The target is the mitochondrial import receptor subunit TOM20 from Pezizomycotina.

Target sequence: MERAVKEEAEAQGAMQREVIKKVVQQAKDEGFPTDLEDKESYFMSQVAQGEALTGEDPIEAALCFYKALKVYPQPKDLISIYDKTVPKEVLEILAEMVALDAGLKLGTFTGEGAPAESHGVE

Starting binder, a nanobody numbered straight along its chain: QVQLVESGGGLVQAGGSLRLSCAASRRDIDLYAMAWFRQAPGKEREFVAKILPDGLFTTYGDSVKGRFTISRDNAEYLVYLQMDSLKPEDTAVYYCAAIRILRATNRAEEYDYWGQGTQVTVSS

The predicted pose of the binder on its target:
């Protein structure tokens, strides 16, 4: 009984990670706006949608917050805001999404080291 | 709770400029989108401008874009509205409003906190 519950939990976690990989890749394939005015509109739409989905669909909520991060001028500042305002369940999923995106090297949030490490010079 | 107090309104000739200020409570301002709305006599409250906590993402109503500039100083808990090239149709009571950043919107009915308003009168 305990082993069967643990195995089911591990299988659900593996399925969740596969869904996360798919939706992040789909978002990257769709692309993100580059003009400042389009970025503002996109940002507002994504955070509004993410807020509405919080408590309903944590993966879709996290995806919206991930998309908003991609266009926000200072991603680290936005992560600090998320940390104060977004439920932990959504934040944990968001951290997995950010980890799949090398262009979002946010250090402590993803657990990655500083990307500007010297190549043996330091 | 967030408390908001506007100042800087007054009488100005068309073509002139005014700067409105909104003093916010000292806590949690960096979690809020800040906005200006205005209401002319006999009209519904109209969205003027909105600014997110980073100070870079700004949104303007069509009637004021290019003439008004919103800015904020989070360290001093202040939000500003610089109004240039003023027209008689800009005459209204101007309100400062605040909403949590993740619920930010251009819709007045969604905002949680409001100032008392400051009168701007633009004469021809």
């Amino acid at each position: 009984m305990e082993r069967a519950v643990k195995e089911e939990a591990e299988a659900q976690g593996a399925m969740q990670r596969e869904v996360i990989k798919k939706v992040v890749q789909q978002a990257k394939d769709e692309g993100f706006p580059t003009d400042l005015e389009d970025k503002e509109s996109y940002f507002m739409s994504q955070v509004a949608q993410g807020e509405a989905l919080t408590g309903e669909d944590p993966i879709e909520a996290a995806l919206c917050f991930y998309k908003a991060l991609k266009v926000y001028p200072q991603p680290k500042d936005l992560i600090s805001i998320y940390d104060k305002t977004v439920p932990k369940e959504v934040l944990e999923i968001l951290a997995e999404m950010v980890a799949l995106d090398a262009g979002l090297k946010l250090g402590t949030f993803t657990g990655e080291g500083a990307p500007a490490e010297s190549h043996g010079v330091e | 709770q967030v408390q908001l107090v506007e100042s800087g309104g007054g009488l100005v000739q068309a073509g002139g400029s005014l700067r409105l200020s909104c003093a916010a409570s000292r806590r949690d301002i960096d979690l809020y989108a800040m906005a200006w709305f205005r209401q002319a006599p006999g009209k519904e409250r109209e969205f003027v401008a909105k600014i997110l906590p980073d100070g870079l993402f700004t949104t303007y109503g069509d009637s004021v874009k290019g003439r008004f500039t919103i800015s904020r100083d989070n360290a001093e808990y202040l939000v500003y509205l610089q109004m240039d090239s003023l027209k008689p149709e800009d005459t209204a009571v101007y309100y400062c409003a605040a909403i949590r950043i993740l619920r930010a919107t251009n819709r007045a009915e969604e905002y949680d906190y409001w100032g008392q308003g400051t009168q701007v009168t633009v004469s021809s």

Every structure and every outcome below was computed, not measured, so whether any of these designs really binds is unknown.

The first step put glycine in place of Leu56, in the binder's second CDR loop (CDR2). Predicted binding was reduced, and the starting design stayed the best design so far. Leu56 had rested against the target's Pro73, in a loop. With glycine, the model gave no reliable placement. Glycine has no side chain to offer Pro73, which probably cost the loop a greasy contact.

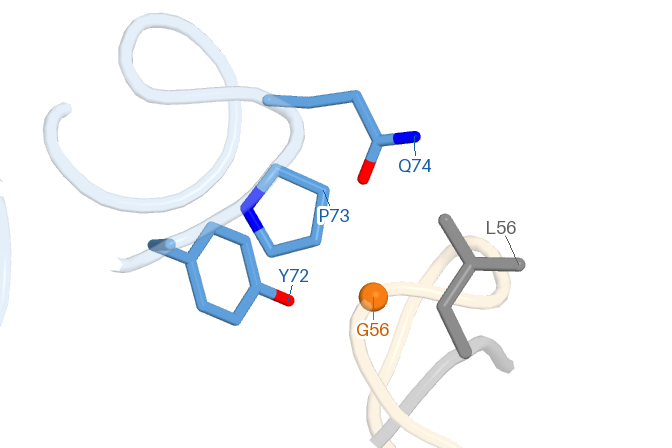
Glycine in place of Leu56, with the old side chain in gray, the new one in orange and the target's Tyr72, Pro73 and Gln74 in blue. The close-ups each come from a single predicted structure, whose polar contacts are dashed; the description keeps to bonds found in a majority of the models.

Step 2 moved to the third CDR loop (CDR3), with valine in place of Leu102. The variant was predicted to bind much worse and was dropped. Leu102 had sat against the target's Val47, Phe65 and Tyr82, all on helices. The valine version had no dependable pose. Valine is also greasy but smaller, so it may have filled this site poorly.

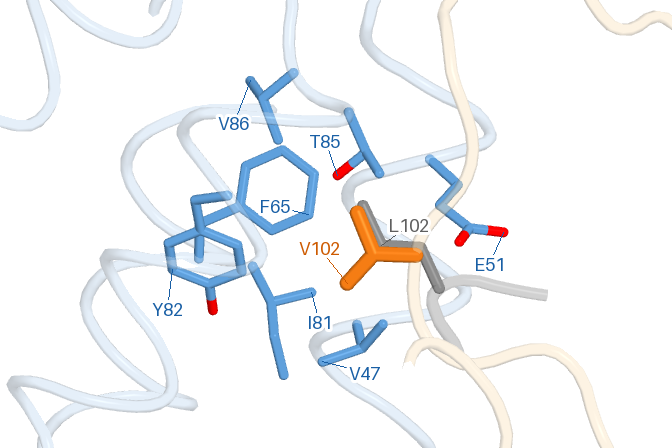
Valine in place of Leu102, near the target's Val47, Glu51, Phe65, Ile81, Tyr82, Thr85 and Val86.

Three swaps came together in step 3: valine in place of Leu56, threonine in place of Ile99 and proline in place of Ala104. Predicted binding was greatly reduced, and none of the three was kept. Before, Leu56 had touched the target's Pro73 and Ala104 the target's Met44, while Ile99, also in CDR3, had no steady contact with the target. The model could not place the triple variant with confidence, and nothing here shows which swap did the harm.

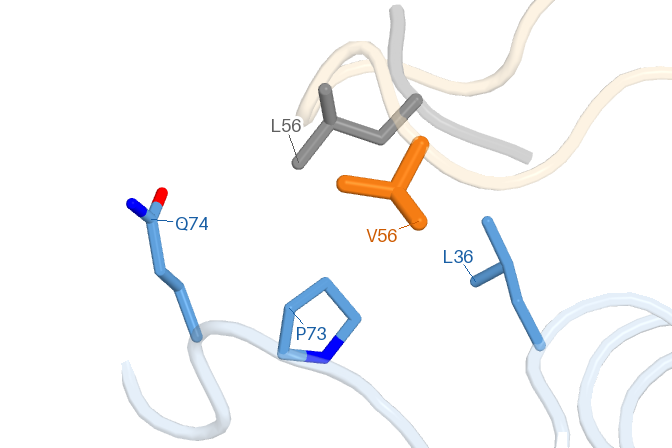
Valine in place of Leu56, one of the three swaps, near the target's Leu36, Pro73 and Gln74.

Step 4 returned to CDR3 with isoleucine in place of Leu102. Again the variant was predicted to bind much worse, and leucine stayed. The contacts at stake were the same three, the target's Val47, Phe65 and Tyr82, and again no trustworthy pose emerged. Isoleucine is as large as leucine but branches closer to the backbone, as valine does, so shape may matter here as well as size.

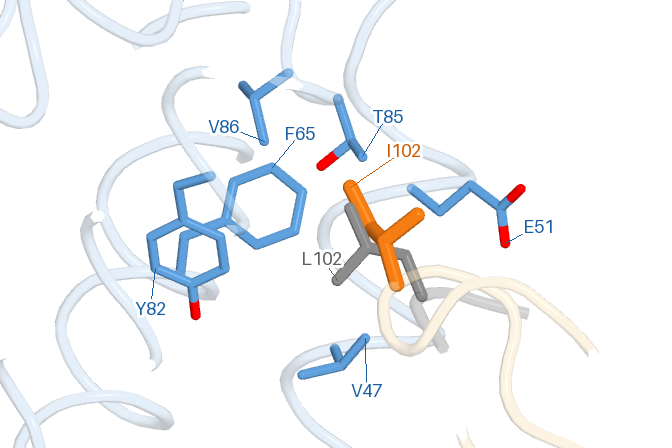
Isoleucine in place of Leu102, near the target's Val47, Glu51, Phe65, Tyr82, Thr85 and Val86.

In step 5 the swap was tyrosine in place of Phe57, in CDR2. Predicted binding fell sharply, and the swap was not kept. Phe57 had the widest reach of any binder residue, lying against the target's Leu36, Lys39, Glu40, Phe43, Tyr72 and Pro73. Tyrosine keeps the ring but adds a polar hydroxyl, which may be unwelcome in such close packing. The model found no clear placement for it.

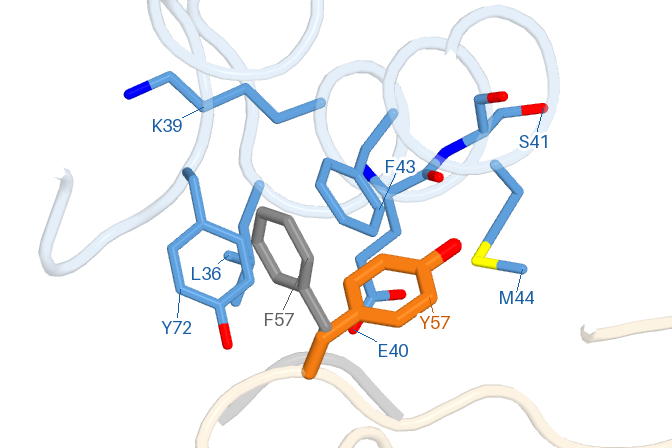
Tyrosine in place of Phe57, laid onto the earlier design's pose, near the target's Leu36, Lys39, Glu40, Ser41, Phe43, Met44 and Tyr72.

Step 6 placed methionine in place of Ala104, in CDR3. The result was much weaker predicted binding, so alanine remained. The small Ala104 had touched the target's Met44, whereas the methionine variant had no settled pose. Methionine is far bulkier, and there may be little room for it at this spot.

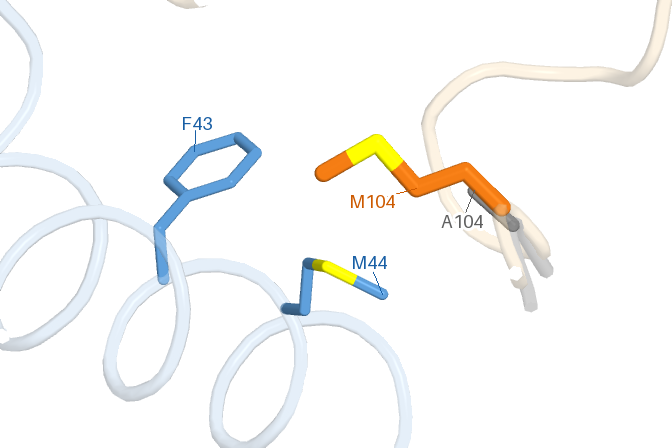
Methionine in place of Ala104, near the target's Phe43 and Met44.

For step 7, serine went in place of Thr59, near the end of CDR2. Predicted binding was improved, and the serine was carried forward in the best design so far. Thr59 had made no steady contact with the target, while Ser59 lightly touched the target's Glu40. Serine is smaller than threonine yet keeps a hydroxyl, which may suit a place beside an acidic residue.

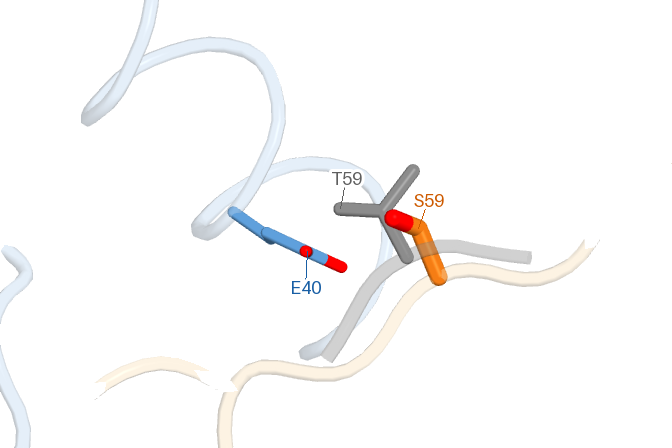
Serine in place of Thr59, near the target's Glu40.

Step 8 combined tyrosine in place of Leu31 in the first CDR loop (CDR1) with histidine in place of Asp54 and asparagine in place of Phe57, both in CDR2. This variant was predicted to bind much worse, and all three swaps were discarded. Leu31 had lain against the target's Ile81 and Lys84. Asp54 had made a hydrogen bond through its own backbone to the target's Tyr72 and had also touched Pro73. Phe57 had its broad set of greasy contacts, which the smaller, polar asparagine would be expected to serve badly. With no confident pose, the share of each swap stays open.

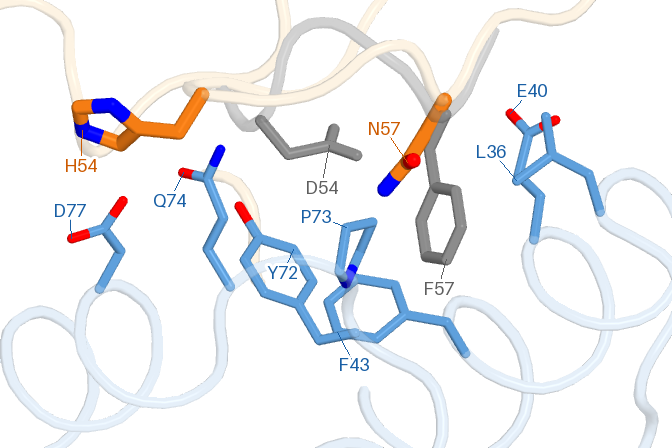
Asparagine in place of Phe57 and histidine in place of Asp54, laid onto the earlier design's pose, near the target's Leu36, Glu40, Phe43, Tyr72, Pro73, Gln74 and Asp77.

Step 9 was serine in place of Arg107, in CDR3. Predicted binding was reduced, and the arginine was retained. Neither residue had a steady contact with the target, so the contacts do not explain the loss.

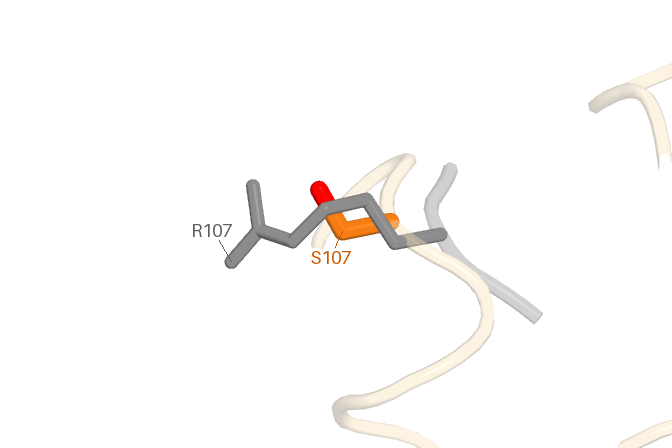
Serine in place of Arg107, with no target residue close enough to be drawn.

Position 59 came up again in step 10, with alanine in place of Ser59. Predicted binding dropped by a large margin, and serine stayed. The light touch on the target's Glu40 gave way to a model without a clear pose. Alanine is small like serine but lacks the hydroxyl, which hints that a polar group is useful here.

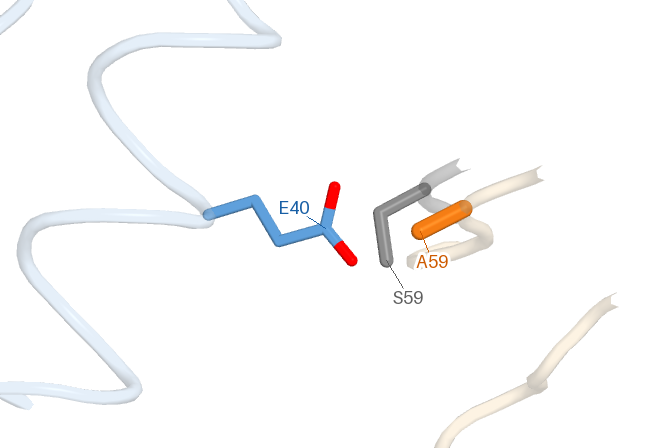
Alanine in place of Ser59, near the target's Glu40.

Step 11 put arginine in place of Lys50, at the start of CDR2. The variant was predicted to bind better and became the best design so far. Lys50 had formed a salt bridge with the target's Glu40. Arg50 kept that salt bridge and also lay against the target's Met44. Arginine holds the same positive charge on a larger side chain, which may be how it served both neighbors.

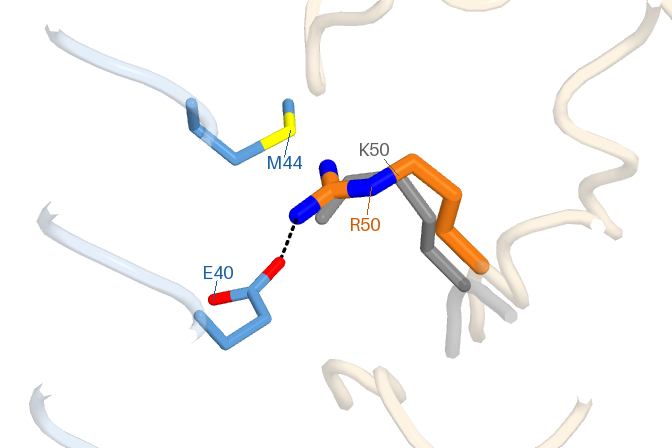
Arginine in place of Lys50, near the target's Glu40 and Met44.

Two positions along CDR2, step 12 tried arginine in place of Leu52. This time predicted binding was much reduced, and leucine was kept. Leu52 had packed against the target's Phe43 and Met44, and the arginine variant could not be placed reliably. A charged side chain is probably a poor match for two greasy neighbors.

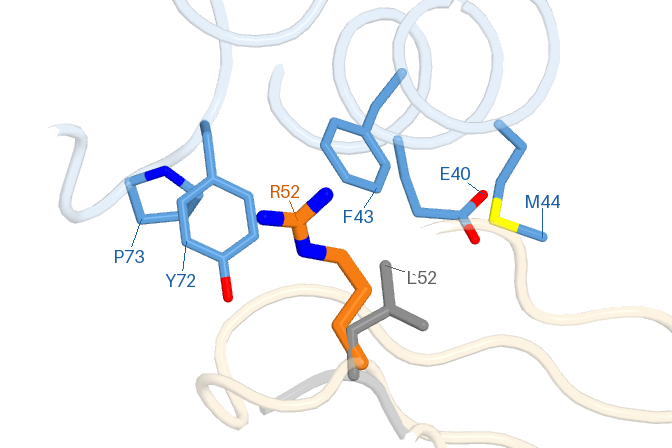
Arginine in place of Leu52, laid onto the earlier design's pose, near the target's Glu40, Phe43, Met44, Tyr72 and Pro73.

In step 13 the swap was phenylalanine in place of Leu102. Predicted binding was improved, and Phe102 was carried forward. It held the leucine's contacts with the target's Val47, Phe65 and Tyr82 and added Glu51, Thr85 and Val86. Elsewhere, the binder's Asp30 gained a salt bridge with the target's Lys84. The larger, aromatic side chain likely covers more of this mostly greasy site.

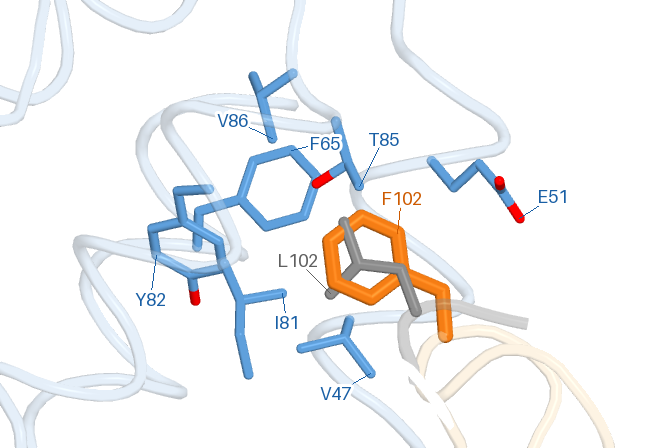
Phenylalanine in place of Leu102, near the target's Val47, Glu51, Phe65, Ile81, Tyr82, Thr85 and Val86.

Step 14 set isoleucine in place of Phe57. The outcome was a large loss in predicted binding, and phenylalanine stayed. The same six target residues were at stake, from Leu36 to Pro73, and the model offered no firm pose. Isoleucine is greasy but has no ring, so it may not spread across so many neighbors.

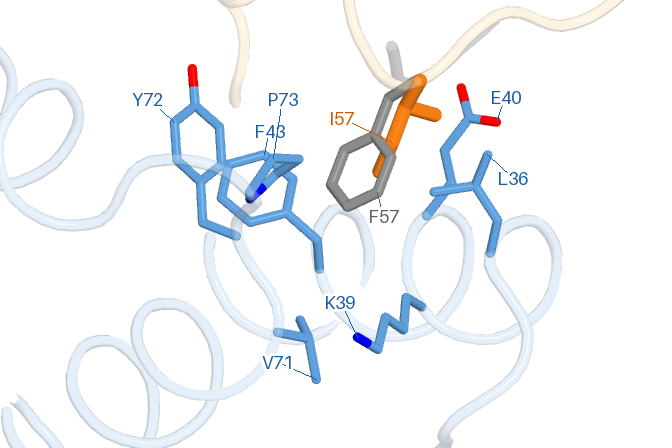
Isoleucine in place of Phe57, laid onto the earlier design's pose, near the target's Leu36, Lys39, Glu40, Phe43, Val71, Tyr72 and Pro73.

Step 15 joined three swaps: proline in place of Gly55 and valine in place of Leu56, both in CDR2, and leucine in place of Ile101, in CDR3. Together they were predicted to bind better, and all three entered the best design so far. The listed contacts did not change: residue 55 had no steady one, residue 56 still touched the target's Pro73, and residue 101 still packed on the target's Phe43 and Ile81. The contacts therefore do not account for the gain, and it cannot be assigned to any one swap.

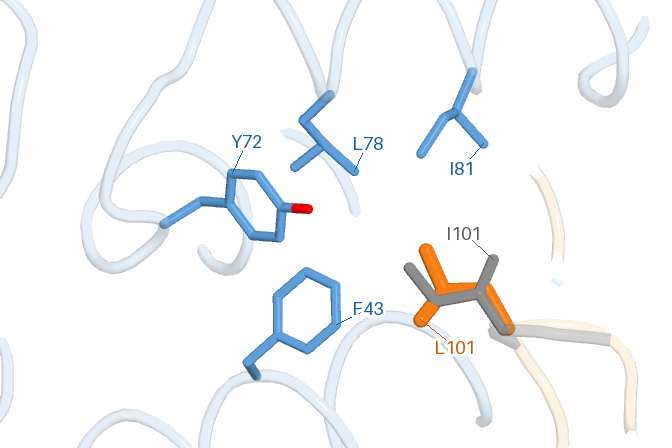
Leucine in place of Ile101, one of the three swaps, near the target's Phe43, Tyr72, Leu78 and Ile81.

Step 16 had leucine in place of Pro53, in CDR2. It was predicted to bind worse, and proline was kept. Residue 53 touched the target's Ile81 either way. Around it, Asp30 gained a contact with Ile81 and Leu31 one with Thr85, but Leu101 lost both Phe43 and Ile81, and Phe102 lost Thr85. The bulkier, more flexible leucine may have disturbed the packing of CDR3.

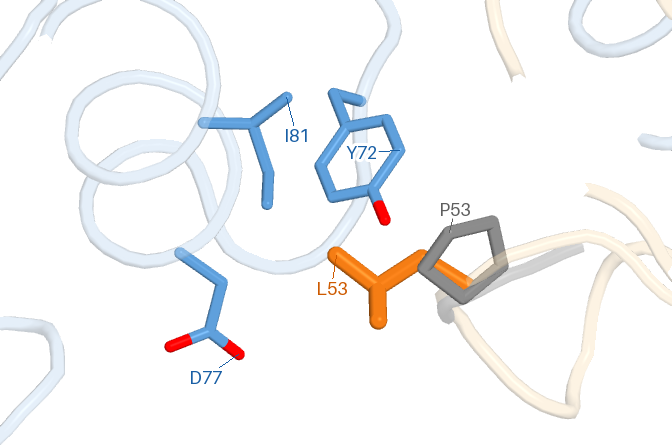
Leucine in place of Pro53, near the target's Tyr72, Asp77 and Ile81.

Step 17 brought valine in place of Asp30 in CDR1, with methionine in place of Arg50 and serine in place of Asp54 in CDR2. Predicted binding was far lower, and none of these swaps was kept. Asp30 had lightly touched the target's Ile81 and Lys84, Arg50 had bridged to Glu40 and lain on Met44, and Asp54 had its backbone hydrogen bond to Tyr72. Methionine cannot carry the charge that paired with Glu40, a likely part of the loss, but the three effects cannot be separated.

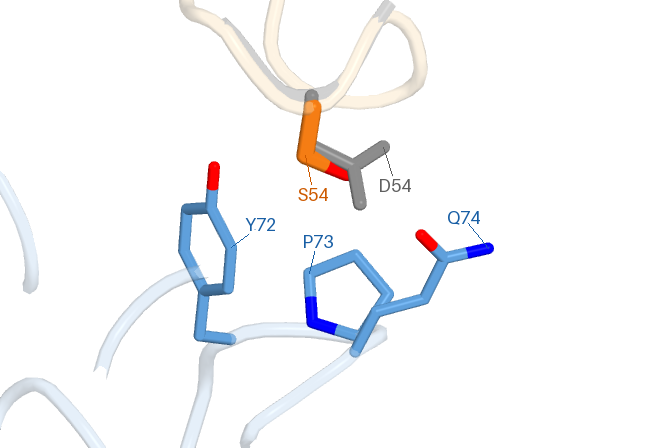
Serine in place of Asp54, one of the three swaps, near the target's Tyr72, Pro73 and Gln74.

The overall best was therefore the design from step 15, predicted to bind far better than the start. It carries Arg50, Pro55, Val56, Ser59, Leu101 and Phe102: QVQLVESGGGLVQAGGSLRLSCAASRRDIDLYAMAWFRQAPGKEREFVARILPDPVFTSYGDSVKGRFTISRDNAEYLVYLQMDSLKPEDTAVYYCAAIRLFRATNRAEEYDYWGQGTQVTVSS

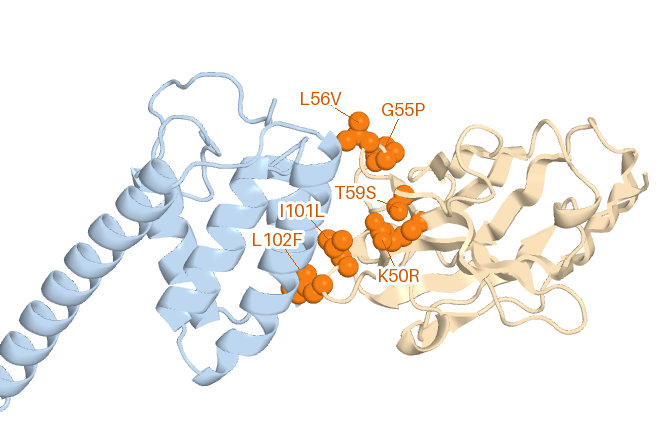
The whole final complex, with the target in pale blue, the binder in pale orange and the side chains that differ from the start as orange spheres.

Taken together, the predictions favor a binder that covers a largely greasy face of TOM20's helices and meets its charges at the edges. Position 102 wanted a large, flat aromatic side chain: phenylalanine did better than leucine, while the branched valine and isoleucine did much worse. Position 57 favored phenylalanine itself, since both an added hydroxyl and the loss of the ring were costly. Position 52 is best left greasy, as arginine was a poor substitute for leucine.

Position 50 called for a positive charge facing the target's Glu40, with arginine ahead of lysine. Position 59 favored serine, small and polar, over both threonine and alanine. Position 104 seemed to need something small: methionine failed alone, and proline failed only in company. Proline suited position 53 better than leucine did.

Other lessons are looser. At position 56, glycine was too little, while valine appeared in both a losing trio and a winning one, so a modest greasy side chain seems acceptable against Pro73. Leucine at 101 and proline at 55 are supported only as part of that winning trio. Asp30, Leu31 and Asp54 were changed only in losing groups, so keeping them is the cautious choice. Arg107 also seems worth keeping, though its contacts do not say why. What the predictions warn against most clearly is charge at 52, bulk at 104, and anything but a plain aromatic ring at 57.